A minibinder against a Bacteroides DUF4974 domain-containing protein

The site on this Bacteroides DUF4974 domain-containing protein poses a mixed chemical problem. A strand edge offers backbone hydrogen bonds, while the adjoining surface interleaves hydrophobic side chains with polar groups that are costly to bury unpaired. The starting 85-residue minibinder pairs its first strand with that edge and lays its second helix alongside. All structures and binding effects here are computed, not measured.

Target sequence: VKQTNAEKNEITLFHGKIEFNVESTGQRTVMKPLQKVIYNPNNAETRIEQIANIKWENGKYNFTDIPLQELISIINQMYNSDVTLAKGINHESAFTGSIRYNEPLEDVVNKICFTLNLNREEHANKIIIKN

Starting binder: SNEPIIRVFLPGMELDVYDRNGRPIVVVRTKEGERELDFNEFEDYIEALERRERRERGDAELSMNVAVLRALYEFIRNLFGIPRR

The two are predicted to dock like this:
């Protein structure tokens, strides 16, 4: 799960579309996949940021040189999952590769492990990536 | 106003979120119909989908829809200042 600061009022979208209606101005803000919206409730302003290191192209999410810890956080947000990294893993190991739209989580985890020469373990519905 | 503050478009479902006197109301529309939910009922709705997700492992679209709904839930909680249960 991406660690969001509750006071920041943000949402990251990997799937679908969200529209925000700023009632004070009547302005609509459209949020598309691979965007993060940060909302300031005090002044009703929205800000849209693009997610770095990920590109959507031809039905897949392309990652370039993304640190492992960040990749797992994104996967957990994308799939509402709880994949964790075991002790002793280099969290800054970089991953380059792709995830297709609707690719099953198991296949995604296997691809990451294969690419980075890591192993996986499943315990009580939790996936743990380890050396 | 009667206009939703947030609209969500996902495969197989649409949601409208309203600010009704400082309380969030979520209207969920699927092919089975429309449901109006208060914030607690919205969480219950998400939990039911999560149970279905566990039964239907490998359904990436369901998993990704649930992920969006969980993110939306947290966003609404923060927006309306609702404490965690």
């Amino acid at each position: 799960v991406k660690q969001t600061n509750a006071e920041k009022n943000e949402i990251t979208l990997f799937h679908g579309k969200i529209e925000f209606n700023v009632e004070s101005t009547g302005q609509r803000t459209v949020m598309k996949p691979l965007q993060k919206v940060i909302y300031n409730p005090n002044n009703a302003e929205t800000r849209i940021e693009q997610i770095a290191n990920i590109k959507w192209e031809n039905g897949k999410y392309n990652f370039t040189d993304i640190p492992l810890q960040e990749l797992i956080s994104i996967i957990n947000q994308m799939y509402n999952s709880d994949v964790t990294l075991a002790k002793g893993i280099n969290h800054e190991s970089a991953f380059t590769g792709s995830i297709r739209y609707n690719e099953p989580l198991e296949d995604v985890v296997n691809k990451i492990c294969f690419t980075l020469n890591l192993n996986r373990e499943e315990h009580a519905n939790k996936i743990i990536i380890k050396n | 106003s009667n206009e939703p503050i947030i609209r969500v478009f996902l495969p197989g479902m649409e949601l409208d979120v309203y600010d009704r006197n400082g309380r969030p109301i979520v209207v969920v529309r699927t092919k089975e119909g429309e449901r109006e939910l208060d914030f607690n009922e919205f969480e219950d709705y998400i939990e039911a989908l999560e149970r279905r997700e566990r039964r239907e492992r490998g359904d990436a679209e369901l998993s990704m829809n649930v992920a969006v709904l969980r993110a939306l839930y947290e966003f609404i909680r923060n927006l309306f200042g609702i404490p965690r249960r």

Each variant swaps binder residues in the reference, meaning the best design so far.

The first variant makes D19→V, V68→Q and A71→S. D19, on the second strand, has no steady partner; on the second helix, V68 rests against target L13 and H15, and A71 against target I11. Predicted binding goes up, and this becomes the reference. Q68 hydrogen-bonds to the backbone of target T12 and F14, S71 makes only slight contact, and binder L72 now meets target I11. V19 stays off the interface. No single swap can take the credit.

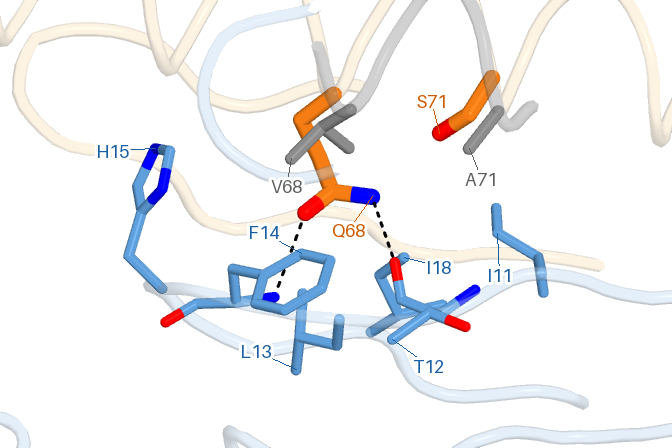
V68→Q and A71→S near target I11 to H15 and I18, with old side chains gray, new ones orange and target residues blue. In every panel, a dashed line is a polar contact in that particular model; the discussion ignores those that don't recur across predictions.

Next come I5→W and A67→L. I5 pairs with the backbone of target N21, and A67, on the second helix, lies against target Y79 and N80. The pair is a predicted loss for binding. W5 keeps the pairing and reaches target Y39, but L67 loses target N80, and binder A60 and M64 each give up a contact. The larger leucine may displace the helix.

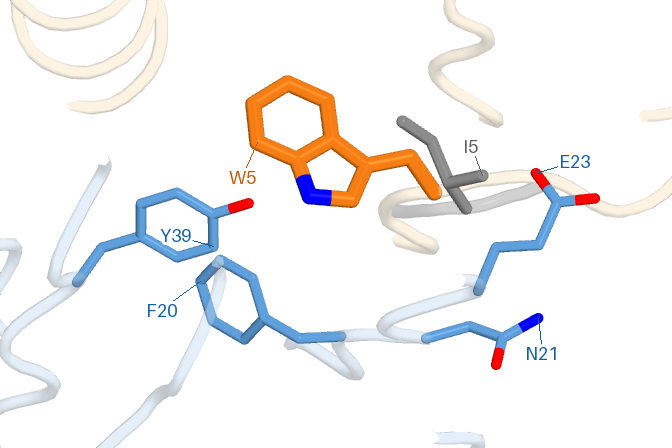
I5→W near target F20, N21, E23 and Y39.

I6→P, R7→A and A67→D alter both strand and helix. I6 touches target F20, R7 pairs with the backbone of target E19, and A67 meets target Y79 and N80. The variant behaves as a severely compromised binder in prediction. No reliable pose emerges, so its contacts cannot be read. Proline might disrupt the strand, and aspartate might be costly to bury.

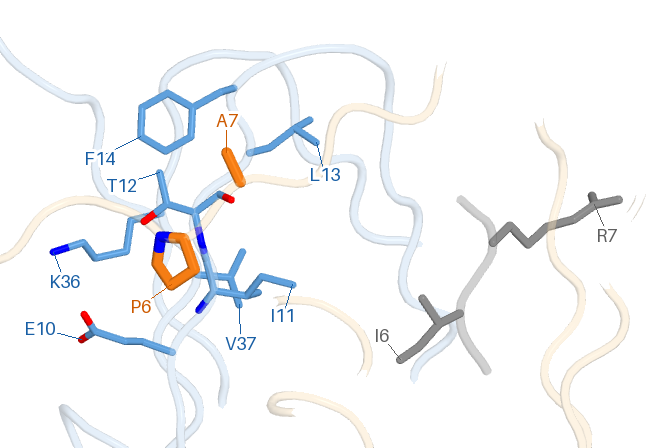
I6→P and R7→A laid onto the reference pose, with target E10 to F14, K36 and V37.

A67→W alone replaces the methyl group facing target Y79 and N80. With it, the binder is predicted to rank far below the reference. The tryptophan touches target F14, Q77 and M78 and hydrogen-bonds to the Q77 backbone, while binder M64 loses target Y79. Despite the new contacts, bulk here seems to disturb how the helix sits.

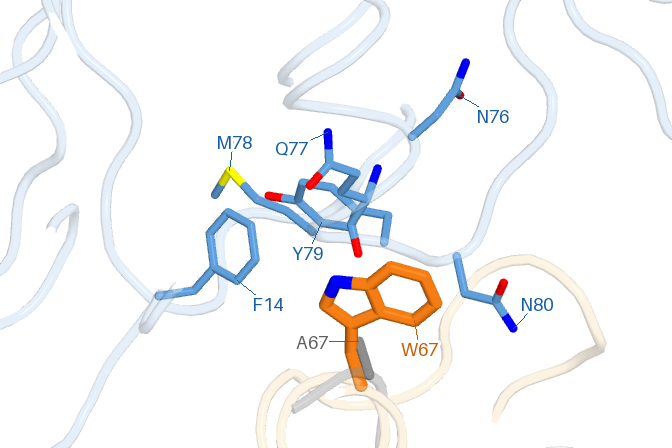
A67→W near target F14 and N76 to N80.

Another variant combines V8→A, S71→G and N78→I. V8 rests on target I18, while S71 grazes target I11 and T12, and N78 grazes target E7 to N9. The modelled complex binds much less tightly than the reference. I78 settles against target N9, but A8 and G71 hardly reach the target, and binder L10 loses target H15. Thinner strand packing and a helix loosened by glycine are both plausible causes.

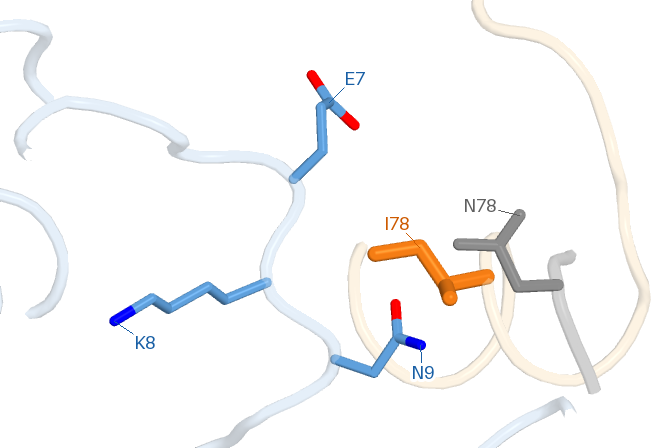
N78→I near target E7, K8 and N9.

R7→S, E74→K and N78→H follow. R7 sits near the like charge of target R28; on the second helix, E74 has no steady partner and N78 only skims the target. Predicted binding goes down. S7 keeps the strand pairing, K74 hydrogen-bonds to target N80, and H78 brushes target N9. Binder M64 loses target Y79, but other contacts form, leaving the decline without a clear explanation.

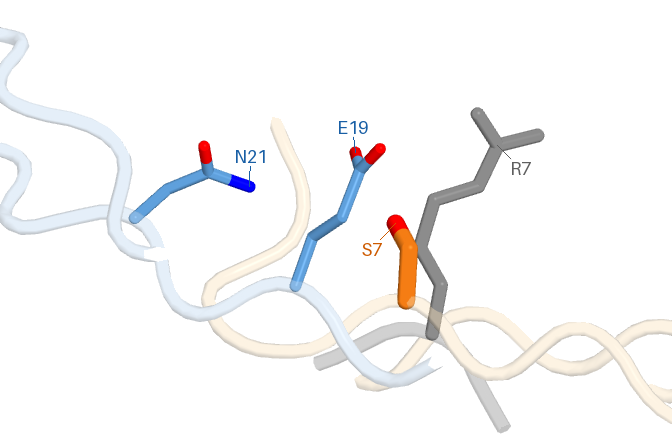
R7→S near target E19 and N21.

R7→Q comes with P11→E and L79→I. R7 pairs with target E19, the loop residue P11 touches target H15, and L79, late in the second helix, touches target Y39. The set is predicted to be binding-neutral and is not kept. Q7 and I79 preserve those contacts, while E11 just reaches target Y101. Removing the positive charge near target R28 brings no net benefit in this combination.

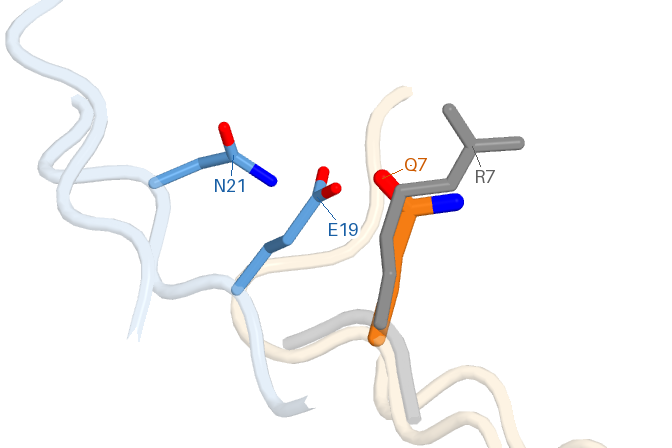
R7→Q near target E19 and N21.

V66→I enlarges a second-helix residue with no steady target contact in the reference. The variant behaves as an equivalent binder in prediction, and valine stays. I66 also finds no partner, which probably explains the indifference.

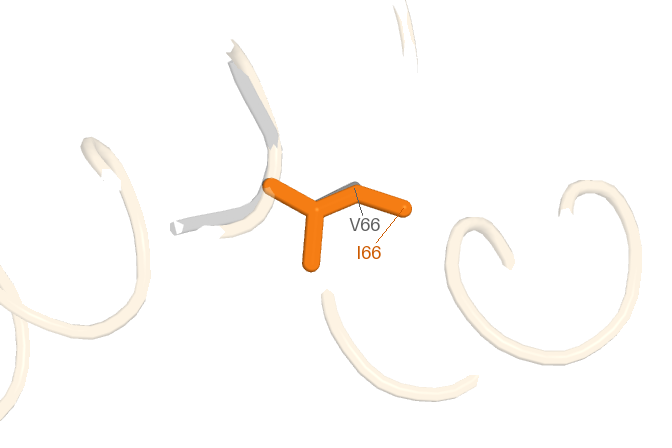
V66→I, with no target residue close enough to draw.

I6→L and R77→W change the strand residue against target F20 and a helix residue without a steady partner. With both, the binder is expected to rank below the reference. L6 still touches target F20 and W77 engages nothing, so the contacts do not explain the drop. Leucine's weaker preference for strands could contribute.

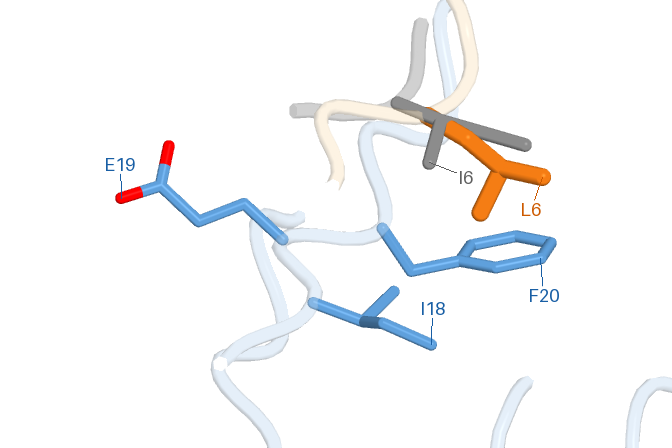
I6→L near target I18, E19 and F20.

I5→L, P11→W and L72→I replace residues that meet target N21, H15 and I11, respectively. The modelled complex binds about as tightly as the reference, which stands. L5 keeps the backbone pairing, W11 adds target Y101 and I72 adds target I18, while binder M64 loses target H15. Gains and losses may cancel.

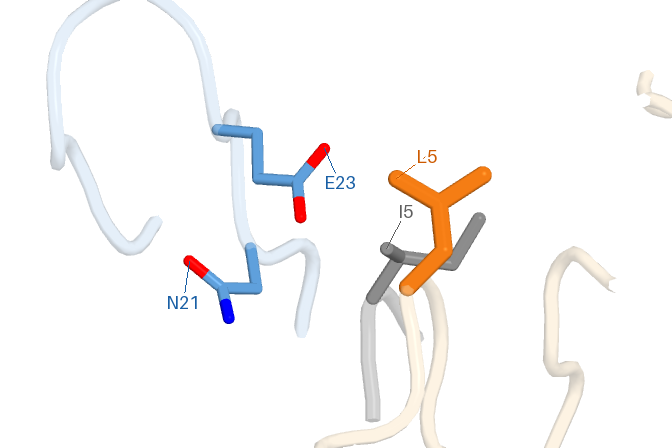
I5→L near target N21 and E23.

E53→Q neutralizes a first-helix residue that has no steady target contact. Predicted binding goes up, and the swap joins the reference. Q53 hydrogen-bonds to target N80 and the backbone of target Y79. An amide can donate hydrogen bonds as well as accept them, and is cheaper to desolvate than a carboxylate, which likely suits this uncharged polar patch.

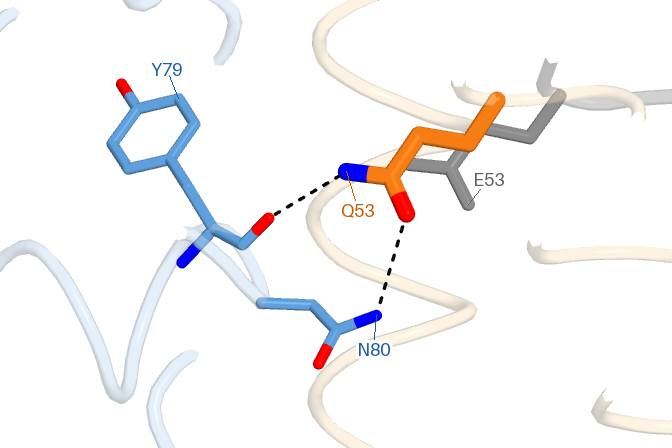
E53→Q near target Y79 and N80.

R7→Y and A67→G revisit the residue paired with target E19 and the one facing target Y79 and N80. Together they are a predicted gain for binding, and both are carried forward. Y7 retains the pairing, lies against target E19 and R28, and hydrogen-bonds to that arginine. G67 only grazes target Q77, M78 and N80. Tyrosine may complement the charged pair, and glycine may let the helix settle, but their contributions cannot be separated.

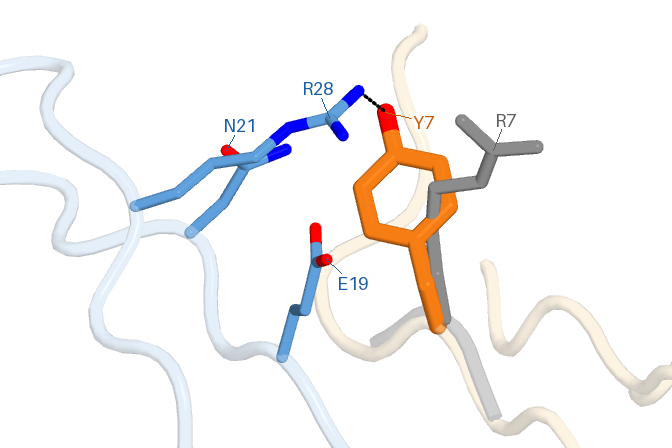
R7→Y near target E19, N21 and R28.

V8→T and F75→I come next. V8 touches target I18, and F75, on the second helix, spans target N9, E10, I11, F20 and Y39. With these swaps, the binder is predicted to rank below the reference. T8 keeps its partner, but I75 reaches only target I11, which binder L72 no longer touches. Losing the ring's broad coverage is a likely cost, and threonine's polarity may add to it.

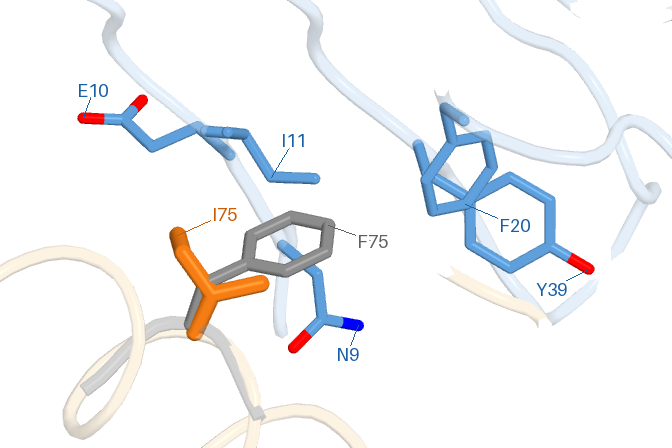
F75→I near target N9, E10, I11, F20 and Y39.

Q68→V restores the starting residue where glutamine hydrogen-bonds to the backbone of target T12 and F14. The modelled complex binds about as tightly as the reference, so Q68 stays. V68 rests against target L13 and H15. Nonpolar packing apparently substitutes for the hydrogen bonds, which cautions against crediting them for the first variant's gain.

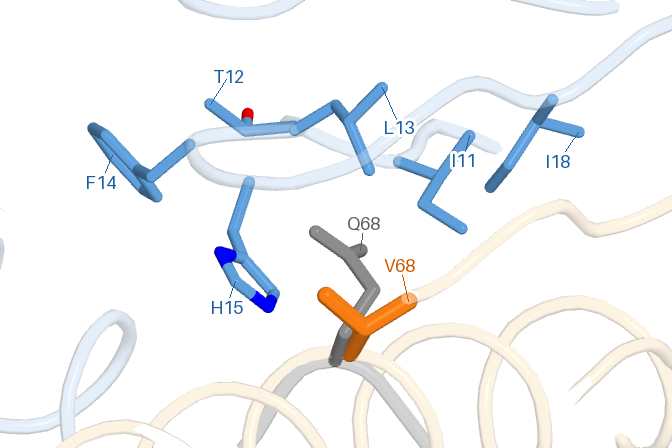
Q68→V near target I11 to H15 and I18.

Q68→T puts a shorter polar side chain in place of the same glutamine, which also touches target L13 and I18. Predicted binding stays flat, and the reference is unchanged. T68 hydrogen-bonds to target H15, and binder R57 gains a salt bridge with target E106. Position 68 seems to allow several ways of meeting the target.

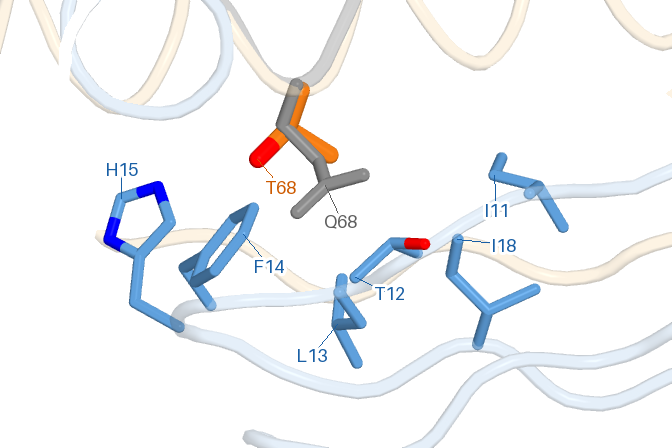
Q68→T near target I11 to H15 and I18.

S63→F and F75→V change the helix serine against target Y79 and the ring spanning target N9 to I11, F20 and Y39. The variant behaves as a badly compromised binder in prediction. F63 still touches target Y79, V75 retains only target I11, and binder M64 loses target M78. Lost aromatic packing is again a likely cause, possibly compounded by crowding at position 63.

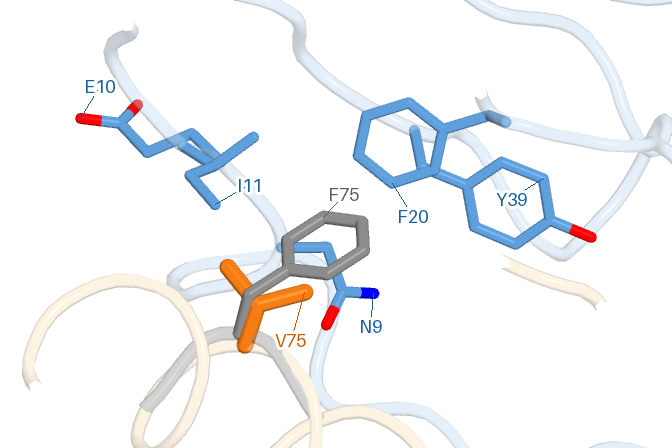
F75→V near target N9, E10, I11, F20 and Y39.

The best design carries R7→Y, D19→V, E53→Q, A67→G, V68→Q and A71→S. It is predicted to bind far better than the start, with a confidently modelled interface.

Final binder: SNEPIIYVFLPGMELDVYVRNGRPIVVVRTKEGERELDFNEFEDYIEALERRQRRERGDAELSMNVGQLRSLYEFIRNLFGIPRR

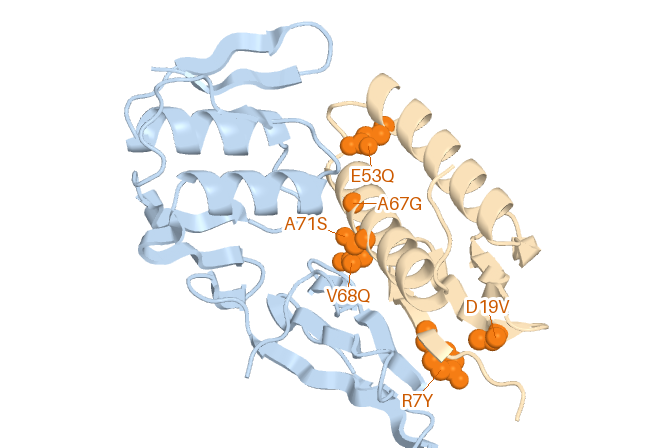
The final complex, with the target pale blue, the binder pale orange and side chains that differ from the start as orange spheres.

The predictions favor a binder strand whose positions 5, 7 and 9 pair with the backbone of target N21, E19 and K17, with the beta-branched, nonpolar I6 and V8 against target F20 and I18. On the helices, they favor an aromatic F75 covering the patch around target I11, F20 and Y39, an undisturbed M64 near target M78 and Y79, and a neutral amide at 53 beside target Y79 and N80. Tyrosine at 7, facing target R28, and glycine at 67 are favored as a pair, while position 68 accepts glutamine, valine or threonine. The clearest thing to avoid is bulk at 67. Combined swaps also argue against proline in the strand, a smaller or polar residue at 8, and a smaller aliphatic residue at 75.